Replacing side chains in a minibinder against a hemerythrin-like protein

The target is a hemerythrin-like domain-containing protein from Actinomycetota.

Target sequence: MTTSHRTTPDDPGAARAATAVEEPPLDALLRQRRASMRAAMGRFEDAVAAPVREDPAAWVARVAARTAVLRDVVAEHLDGTEGRHGYYAGLIAEAPRLSRAVERLVAEHRRIEAALEDVAVLVGRTLVDRSAADPLREKATELLVLLARHRQHGSDLLWEAYGFDVGGES

Starting binder sequence: GKVDVSFDGKNFTFEYEYKGEKLKIIIPKKKFSEFLVLIADIQPKAKSEEEFHEALLEVVKKIEKLQQ

Here is the predicted structure of the unmutated complex.
Amino acid sequence: MTTSHRTTPDDPGAARAATAVEEPPLDALLRQRRASMRAAMGRFEDAVAAPVREDPAAWVARVAARTAVLRDVVAEHLDGTEGRHGYYAGLIAEAPRLSRAVERLVAEHRRIEAALEDVAVLVGRTLVDRSAADPLREKATELLVLLARHRQHGSDLLWEAYGFDVGGES
Amino acid sequence: GKVDVSFDGKNFTFEYEYKGEKLKIIIPKKKFSEFLVLIADIQPKAKSEEEFHEALLEVVKKIEKLQQ
Repeated sequence: MTTSHRTTPDDPGAARAATAVEEPPLDALLRQRRASMRAAMGRFEDAVAAPVREDPAAWVARVAARTAVLRDVVAEHLDGTEGRHGYYAGLIAEAPRLSRAVERLVAEHRRIEAALEDVAVLVGRTLVDRSAADPLREKATELLVLLARHRQHGSDLLWEAYGFDVGGES
Repeated sequence: GKVDVSFDGKNFTFEYEYKGEKLKIIIPKKKFSEFLVLIADIQPKAKSEEEFHEALLEVVKKIEKLQQ
């Protein structure tokens, strides 16, 4: 937690910008968001991979919690990319040659959303009926593959557009 | 208990039946993960299917009031 602001009196919005700048540079912001996604994916993967037989109720409860976090992080990603103030629009304006690559990424967003919805359905079922645990694990694995591929394609886009090496391979 | 969960593109529907008693709740997409976490919290604490059913009814009643 930052404890104080160093901004001058002529910057009345400084309370929300705890650093010296109101917005971090684009590459730093993207690295932060990708790190948050990687962390949420890792925690979700760990929950899904854990043994079910010892305590099925605890297993599905943990998967439910990690699904909620992953959904929030995916929603933030969609907002920051294709959303109203997301960076895809500016990227296409500056580099129209990349518009098809962006279209592919947006299509991947729809597949990721659908997989998240399928996981949520299966979590709801598994919370009551443990026979849905295997289908849940299968769909969760599919979602993780979709996310990993999407992160690679996003990294490729940023390299082509800006020369950013954002890393973040899962 | 019997459970059914479905998604229609906008809302999730959670249905549960226990000993002939049915409950159904429709929850917006953005809120469903939070609902699931609430269910997950009562599940390991319930010592029987009867106790789970009673706790689930309380969660559903609270959420239905918040959606009005």

All the structures and changes in binding described here come from computation, not measurement.

We begin with two replacements in the binder, F14I and Q43H, which are predicted to weaken binding greatly. In the parent sequence, F14 only grazes the target's G124 and V128, while Q43 rests against its A57 and hydrogen bonds to its R130. The variant cannot be placed reliably on the target, so we cannot say which loss matters. The parent sequence stays.

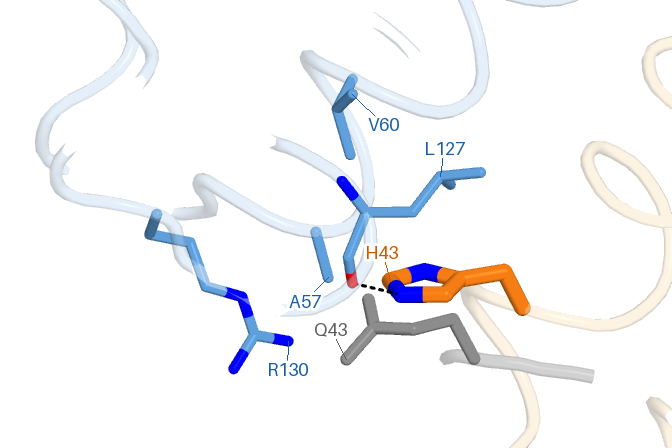
Q43H beside target A57, V60, L127 and R130, with the old side chain gray, the new one orange and target residues blue. These views use one predicted model apiece and draw its polar contacts as dashes; the text counts only contacts that most of the models share.

Next come I39V and Q43Y, and predicted binding weakens. The shorter V39 still reaches the target's L127. Y43 lies against target A57, L127 and V128 and hydrogen bonds to the L127 backbone, but gives up the bond to R130. The binder's Y16 also loses target V128, so the large ring may disturb the surrounding fit. We keep neither replacement.

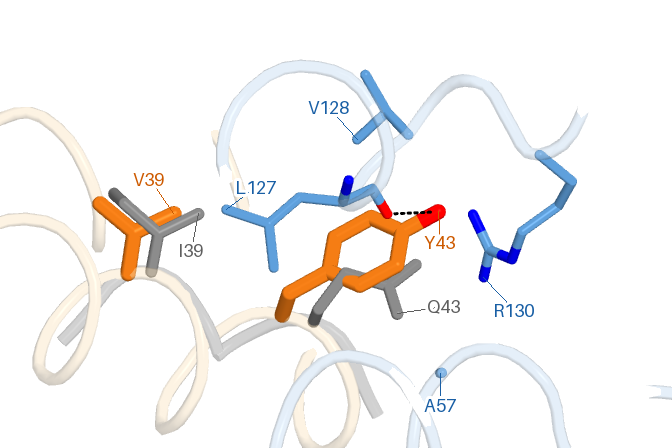
Q43Y and I39V with target A57, L127, V128 and R130.

Y16G with F32V is predicted to impair binding severely. The binder's Y16 covered target V128, and its F32 covered A120. Glycine has no side chain to offer, and valine merely brushes target R71. Removing these rings probably costs nonpolar contact and may loosen the binder's own fold, so the pair is dropped.

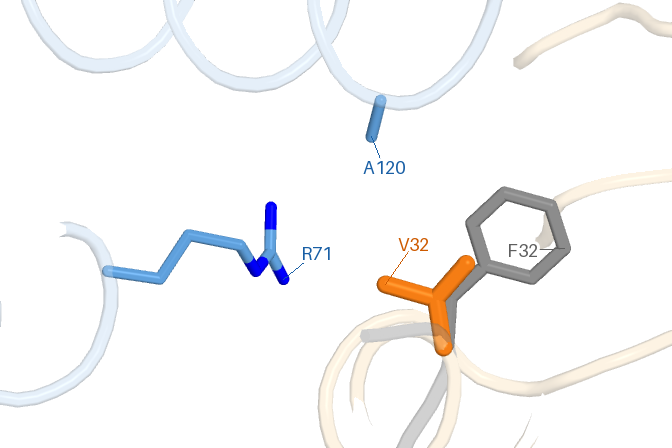
F32V with target R71 and A120.

V5Q and A40Y together are predicted to weaken binding sharply, leaving no dependable model of the complex. In the parent sequence, V5 nestles against target V121, G124 and R125, with a backbone hydrogen bond to R125, and A40 meets target A61. A polar amide could suit the first site poorly, and a large ring could crowd the second. We set both aside.

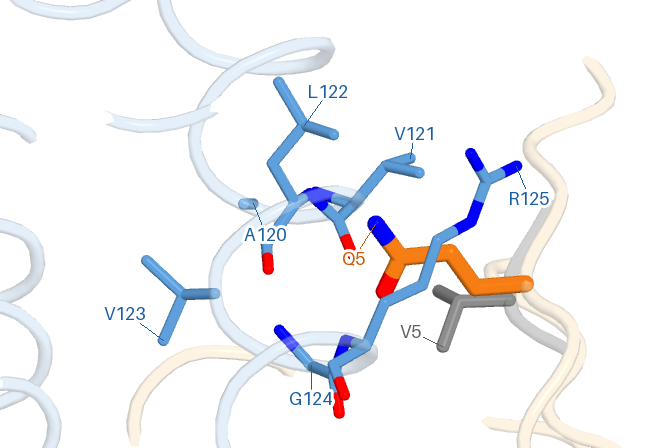
V5Q, laid onto the earlier design's pose, with target A120, V121, L122, V123, G124 and R125.

At the same binder positions, V5D and A40V are predicted to impair binding greatly, again without a reliable placement. Aspartate might seem a partner for target R125, but it puts a charge where valine made nonpolar contact. Even the modest growth at position 40 may be too much opposite target A61. The parent sequence stands.

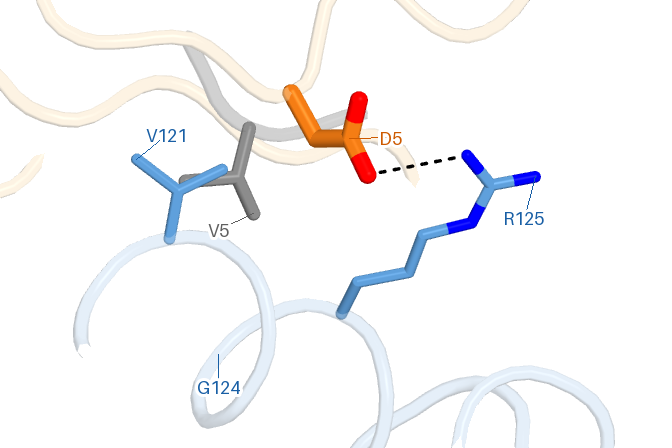
V5D with target V121, G124 and R125.

The next step, L36I with Q43N, is predicted to weaken binding substantially. The binder's L36 spans target A120, V123 and L127, whereas isoleucine, branching closer to the backbone, holds only L127. N43 hydrogen bonds to target R130 and the L127 backbone but leaves A57. Those bonds apparently cannot make up for the lost packing, and we discard the pair.

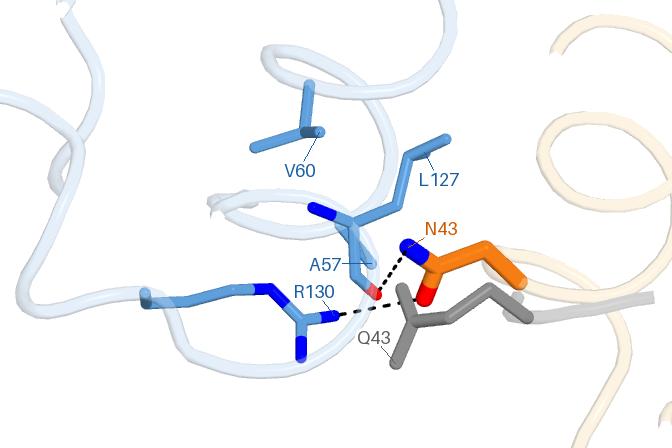
Q43N with target A57, V60, L127 and R130.

With F7Y and A40N, predicted binding weakens steeply, and the binder's position becomes uncertain. Its F7 lay along target E117, and its A40 against A61. Asparagine brings both bulk and polarity to that small nonpolar contact, which makes it a plausible cause. Neither replacement is retained.

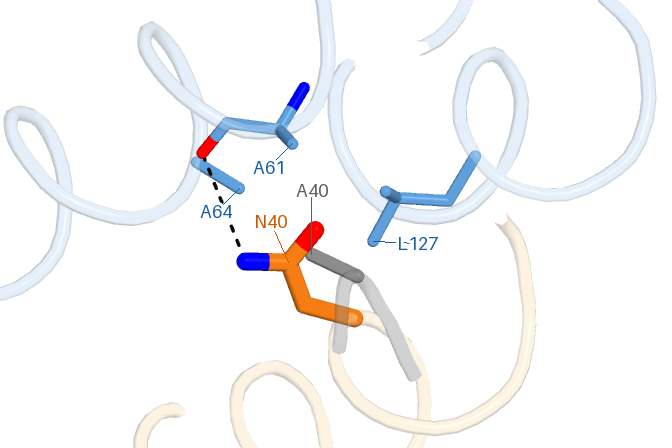
A40N with target A61, A64 and L127.

Now F7Y is paired with S33E, and this is predicted to impair binding. Y7 adds a hydrogen bond to target E117. E33 keeps the serine's contact with target A68 and turns its hydrogen bond to R71 into a salt bridge. However, the binder's K29 now sits near R71, and repulsion between these positive charges may offset the gains. We keep the parent sequence. Notice that F7Y permits a defined complex here, which points to A40N in the previous step.

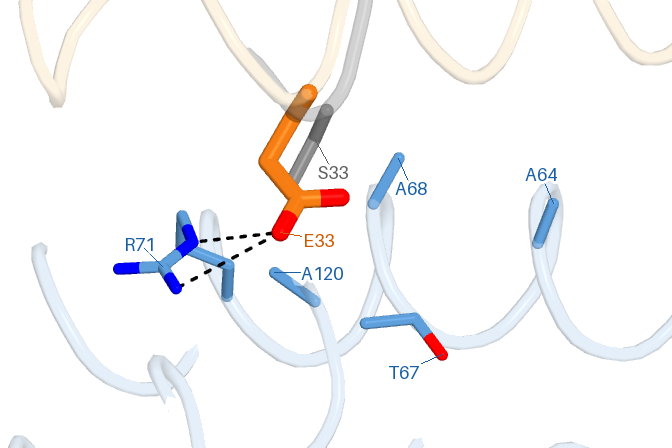
S33E with target A64, T67, A68, R71 and A120.

S33D and E50K are predicted to strengthen binding greatly. Like glutamate, D33 touches target A68 and forms a salt bridge with R71, but this time the binder's K29 is not drawn into a repulsive contact. Position 50 has no lasting contact with the target before or after, though reversing its charge could affect longer-range attraction or the binder's own helix. We cannot divide the credit, and both enter the parent sequence.

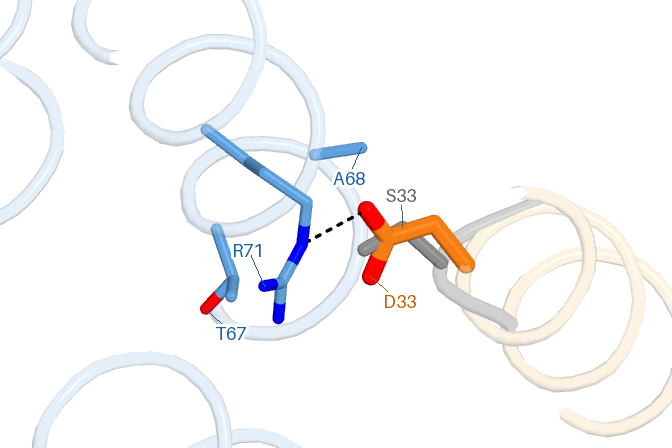
S33D with target T67, A68 and R71.

Then D33S, together with P44L, is predicted to improve binding. Serine trades the salt bridge back for a hydrogen bond to target R71, which also gains a backbone hydrogen bond with the binder's K29. Proline made no lasting target contact, whereas L44 reaches target A57 and A61. Leucine also suits a helix better, so it is the likelier source of the gain. Both are carried forward, along with K50.

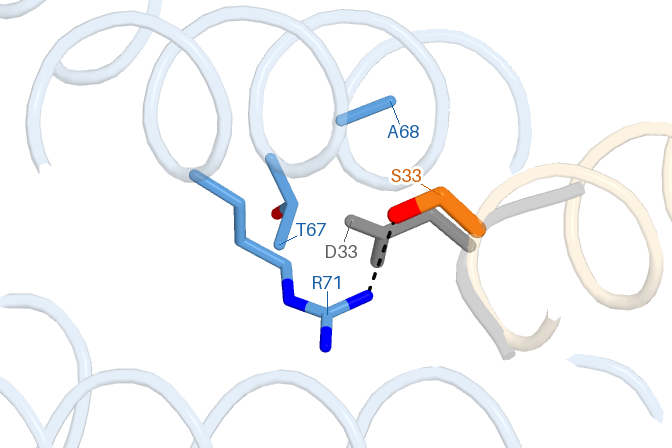
D33S with target T67, A68 and R71.

V5L with Q43V is predicted to weaken binding. L5 keeps the backbone hydrogen bond to target R125 but no longer packs against that residue. V43 exchanges glutamine's hydrogen bonds to target A57 and R130 for nonpolar contact with A57 and L127. The binder's L36 also slips off target A120 and L127, suggesting a shifted fit. The parent sequence is unchanged.

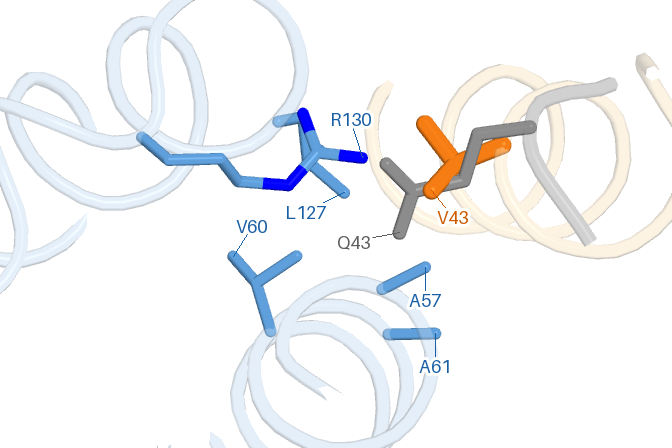
Q43V with target A57, V60, A61, L127 and R130.

Combining I39V with Q43V is predicted to strengthen binding. V39 preserves the contact with target L127, and V43 again meets A57 and L127, while the binder's L36 stays seated. Compact nonpolar side chains seem to suit this patch, even without the bond to target R130. The contrast with the previous step suggests that V5L is harmful, that I39V helps, or both. The two valines join the parent sequence.

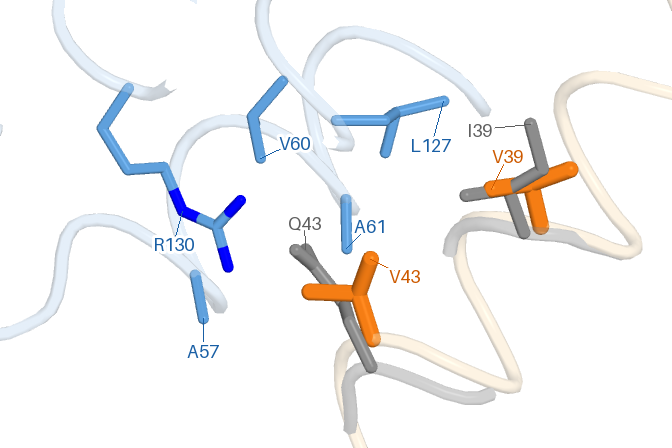
Q43V and I39V with target A57, V60, A61, L127 and R130.

S6F and V43E are predicted to impair binding. The binder's S6 only skimmed target V121, and F6 finds no consistent partner. E43 forms a salt bridge with target R130 but abandons A57 and L127, and the binder's K29 and S33 lose their hydrogen bonds to target R71. The charge pair looks like a poor trade, and we keep neither.

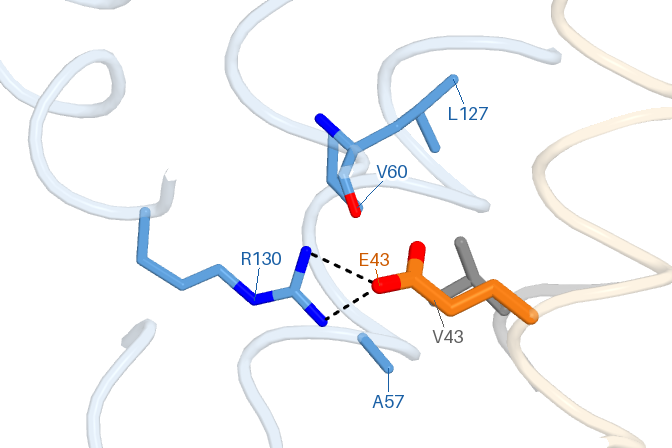
V43E with target A57, V60, L127 and R130.

For A40L with V43L, the prediction is much weaker binding, with no trustworthy arrangement of the two chains. The binder's A40 met target A61, and its V43 met A57 and L127. Both replacements remain nonpolar, so size or shape is the likely problem. The pair is dropped.

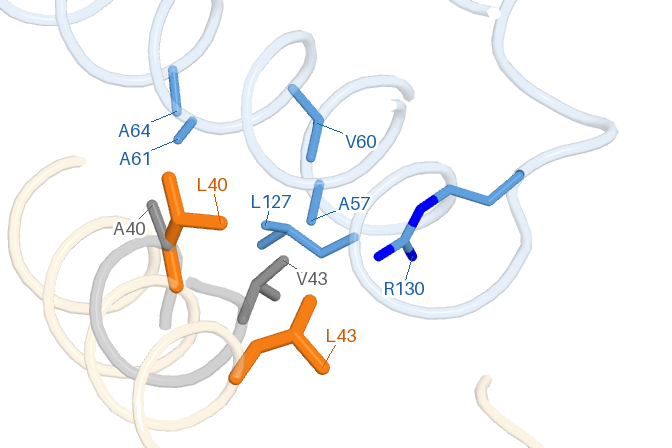
A40L and V43L with target A57, V60, A61, A64, L127 and R130.

S33I and V39M are predicted to leave binding about the same. I33 gives up the hydrogen bond to target R71 but lies against A68, R71 and A120, and M39 still touches L127. The binder's E34 gains a salt bridge with R71, while its K29 loses R71 and switches from target E113 to E117. Gains and losses seem to balance, and the parent sequence stays.

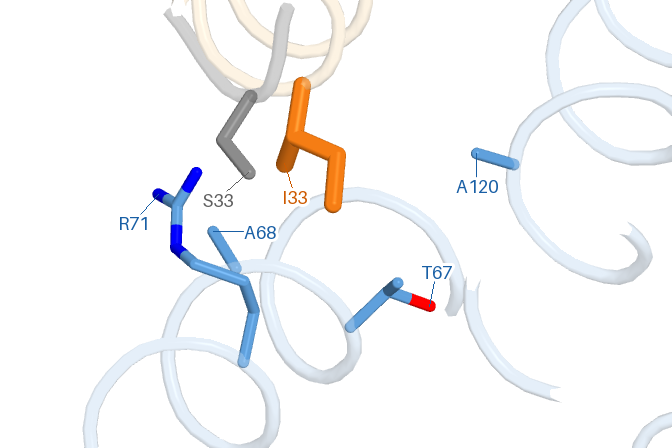
S33I with target T67, A68, R71 and A120.

A40F with F52L is predicted to weaken binding drastically, and the complex cannot be modelled with confidence. A ring opposite target A61 probably crowds the interface, while shrinking the binder's F52 may reduce its cover of target V128. We take neither forward.

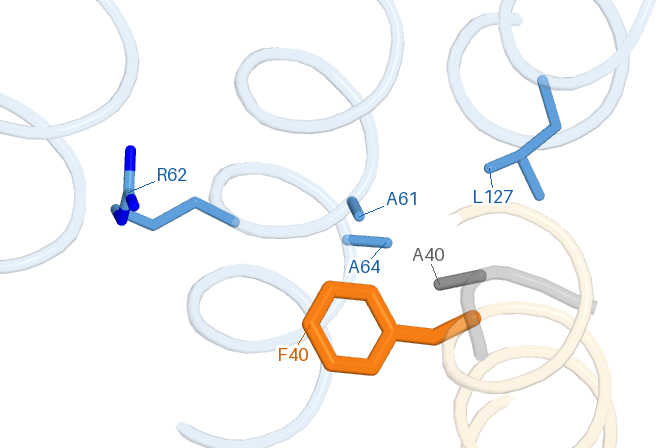
A40F with target A61, R62, A64 and L127.

S33A and L44Y are predicted to impair binding. A33 still touches target A68 but has no hydroxyl to offer R71. The binder's L44 sits against target A58 and A61 in the parent sequence, whereas Y44 makes no sustained contact, and neighboring V43 loses target A57. Either loss could explain the result, and both replacements are discarded.

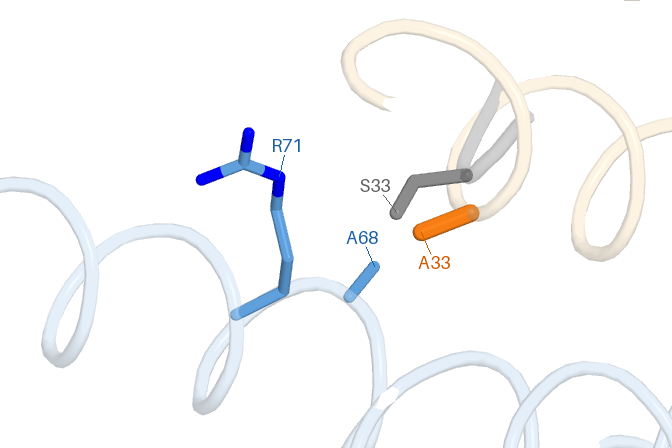
S33A with target A68 and R71.

L36I with A40I is predicted to weaken binding greatly. I36 again loses target A120 and V123, holding only L127. I40 touches more than alanine did, reaching target A61, A64, A65 and L127, but its bulk may hold the helices apart. Added contacts need not mean a better fit, and the parent sequence remains.

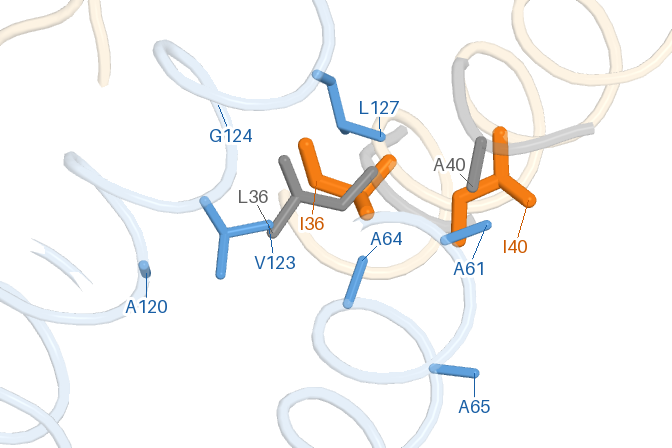
L36I and A40I with target A61, A64, A65, A120, V123, G124 and L127.

The best design overall carries I39V, Q43V, P44L and E50K. It is predicted to bind far more strongly than the starting binder, with a confidently modelled interface.

Final binder sequence: GKVDVSFDGKNFTFEYEYKGEKLKIIIPKKKFSEFLVLVADIVLKAKSEKEFHEALLEVVKKIEKLQQ

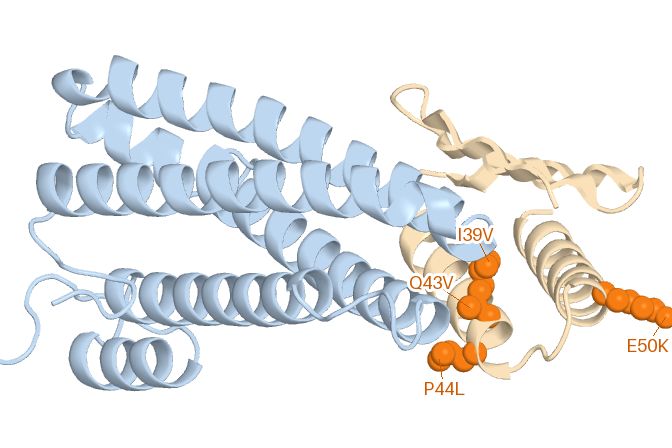
The final complex, with the target pale blue, the binder pale orange and side chains that differ from the start as orange spheres.

So what does this target want? The predictions favor closely fitted nonpolar side chains along its helices, though paired replacements make each individual preference an inference. On the binder's first helix, that means F32 against target A120, L36 across A120, V123 and L127, and a small alanine at position 40 opposite A61. V39, V43 and L44 cover the target's patch of L127, A57, A58 and A61. From the binder's strands, V5, F7 and F12 cover the stretch from target E117 to R125, while binder V3, F14, Y16 and F52 surround target V128.

Binder position 33 is more permissive, with serine, aspartate and isoleucine all appearing in well-performing models near target R71. The binder's K29 pairs with target E113, and its K50 comes with a large predicted gain that contacts do not explain.

The predictions argue against enlarging the binder's A40, putting isoleucine at 36, replacing V5, stripping away aromatic rings, or putting tyrosine at 43 or 44. Above all, they discourage giving up snug nonpolar packing for an extra hydrogen bond or salt bridge.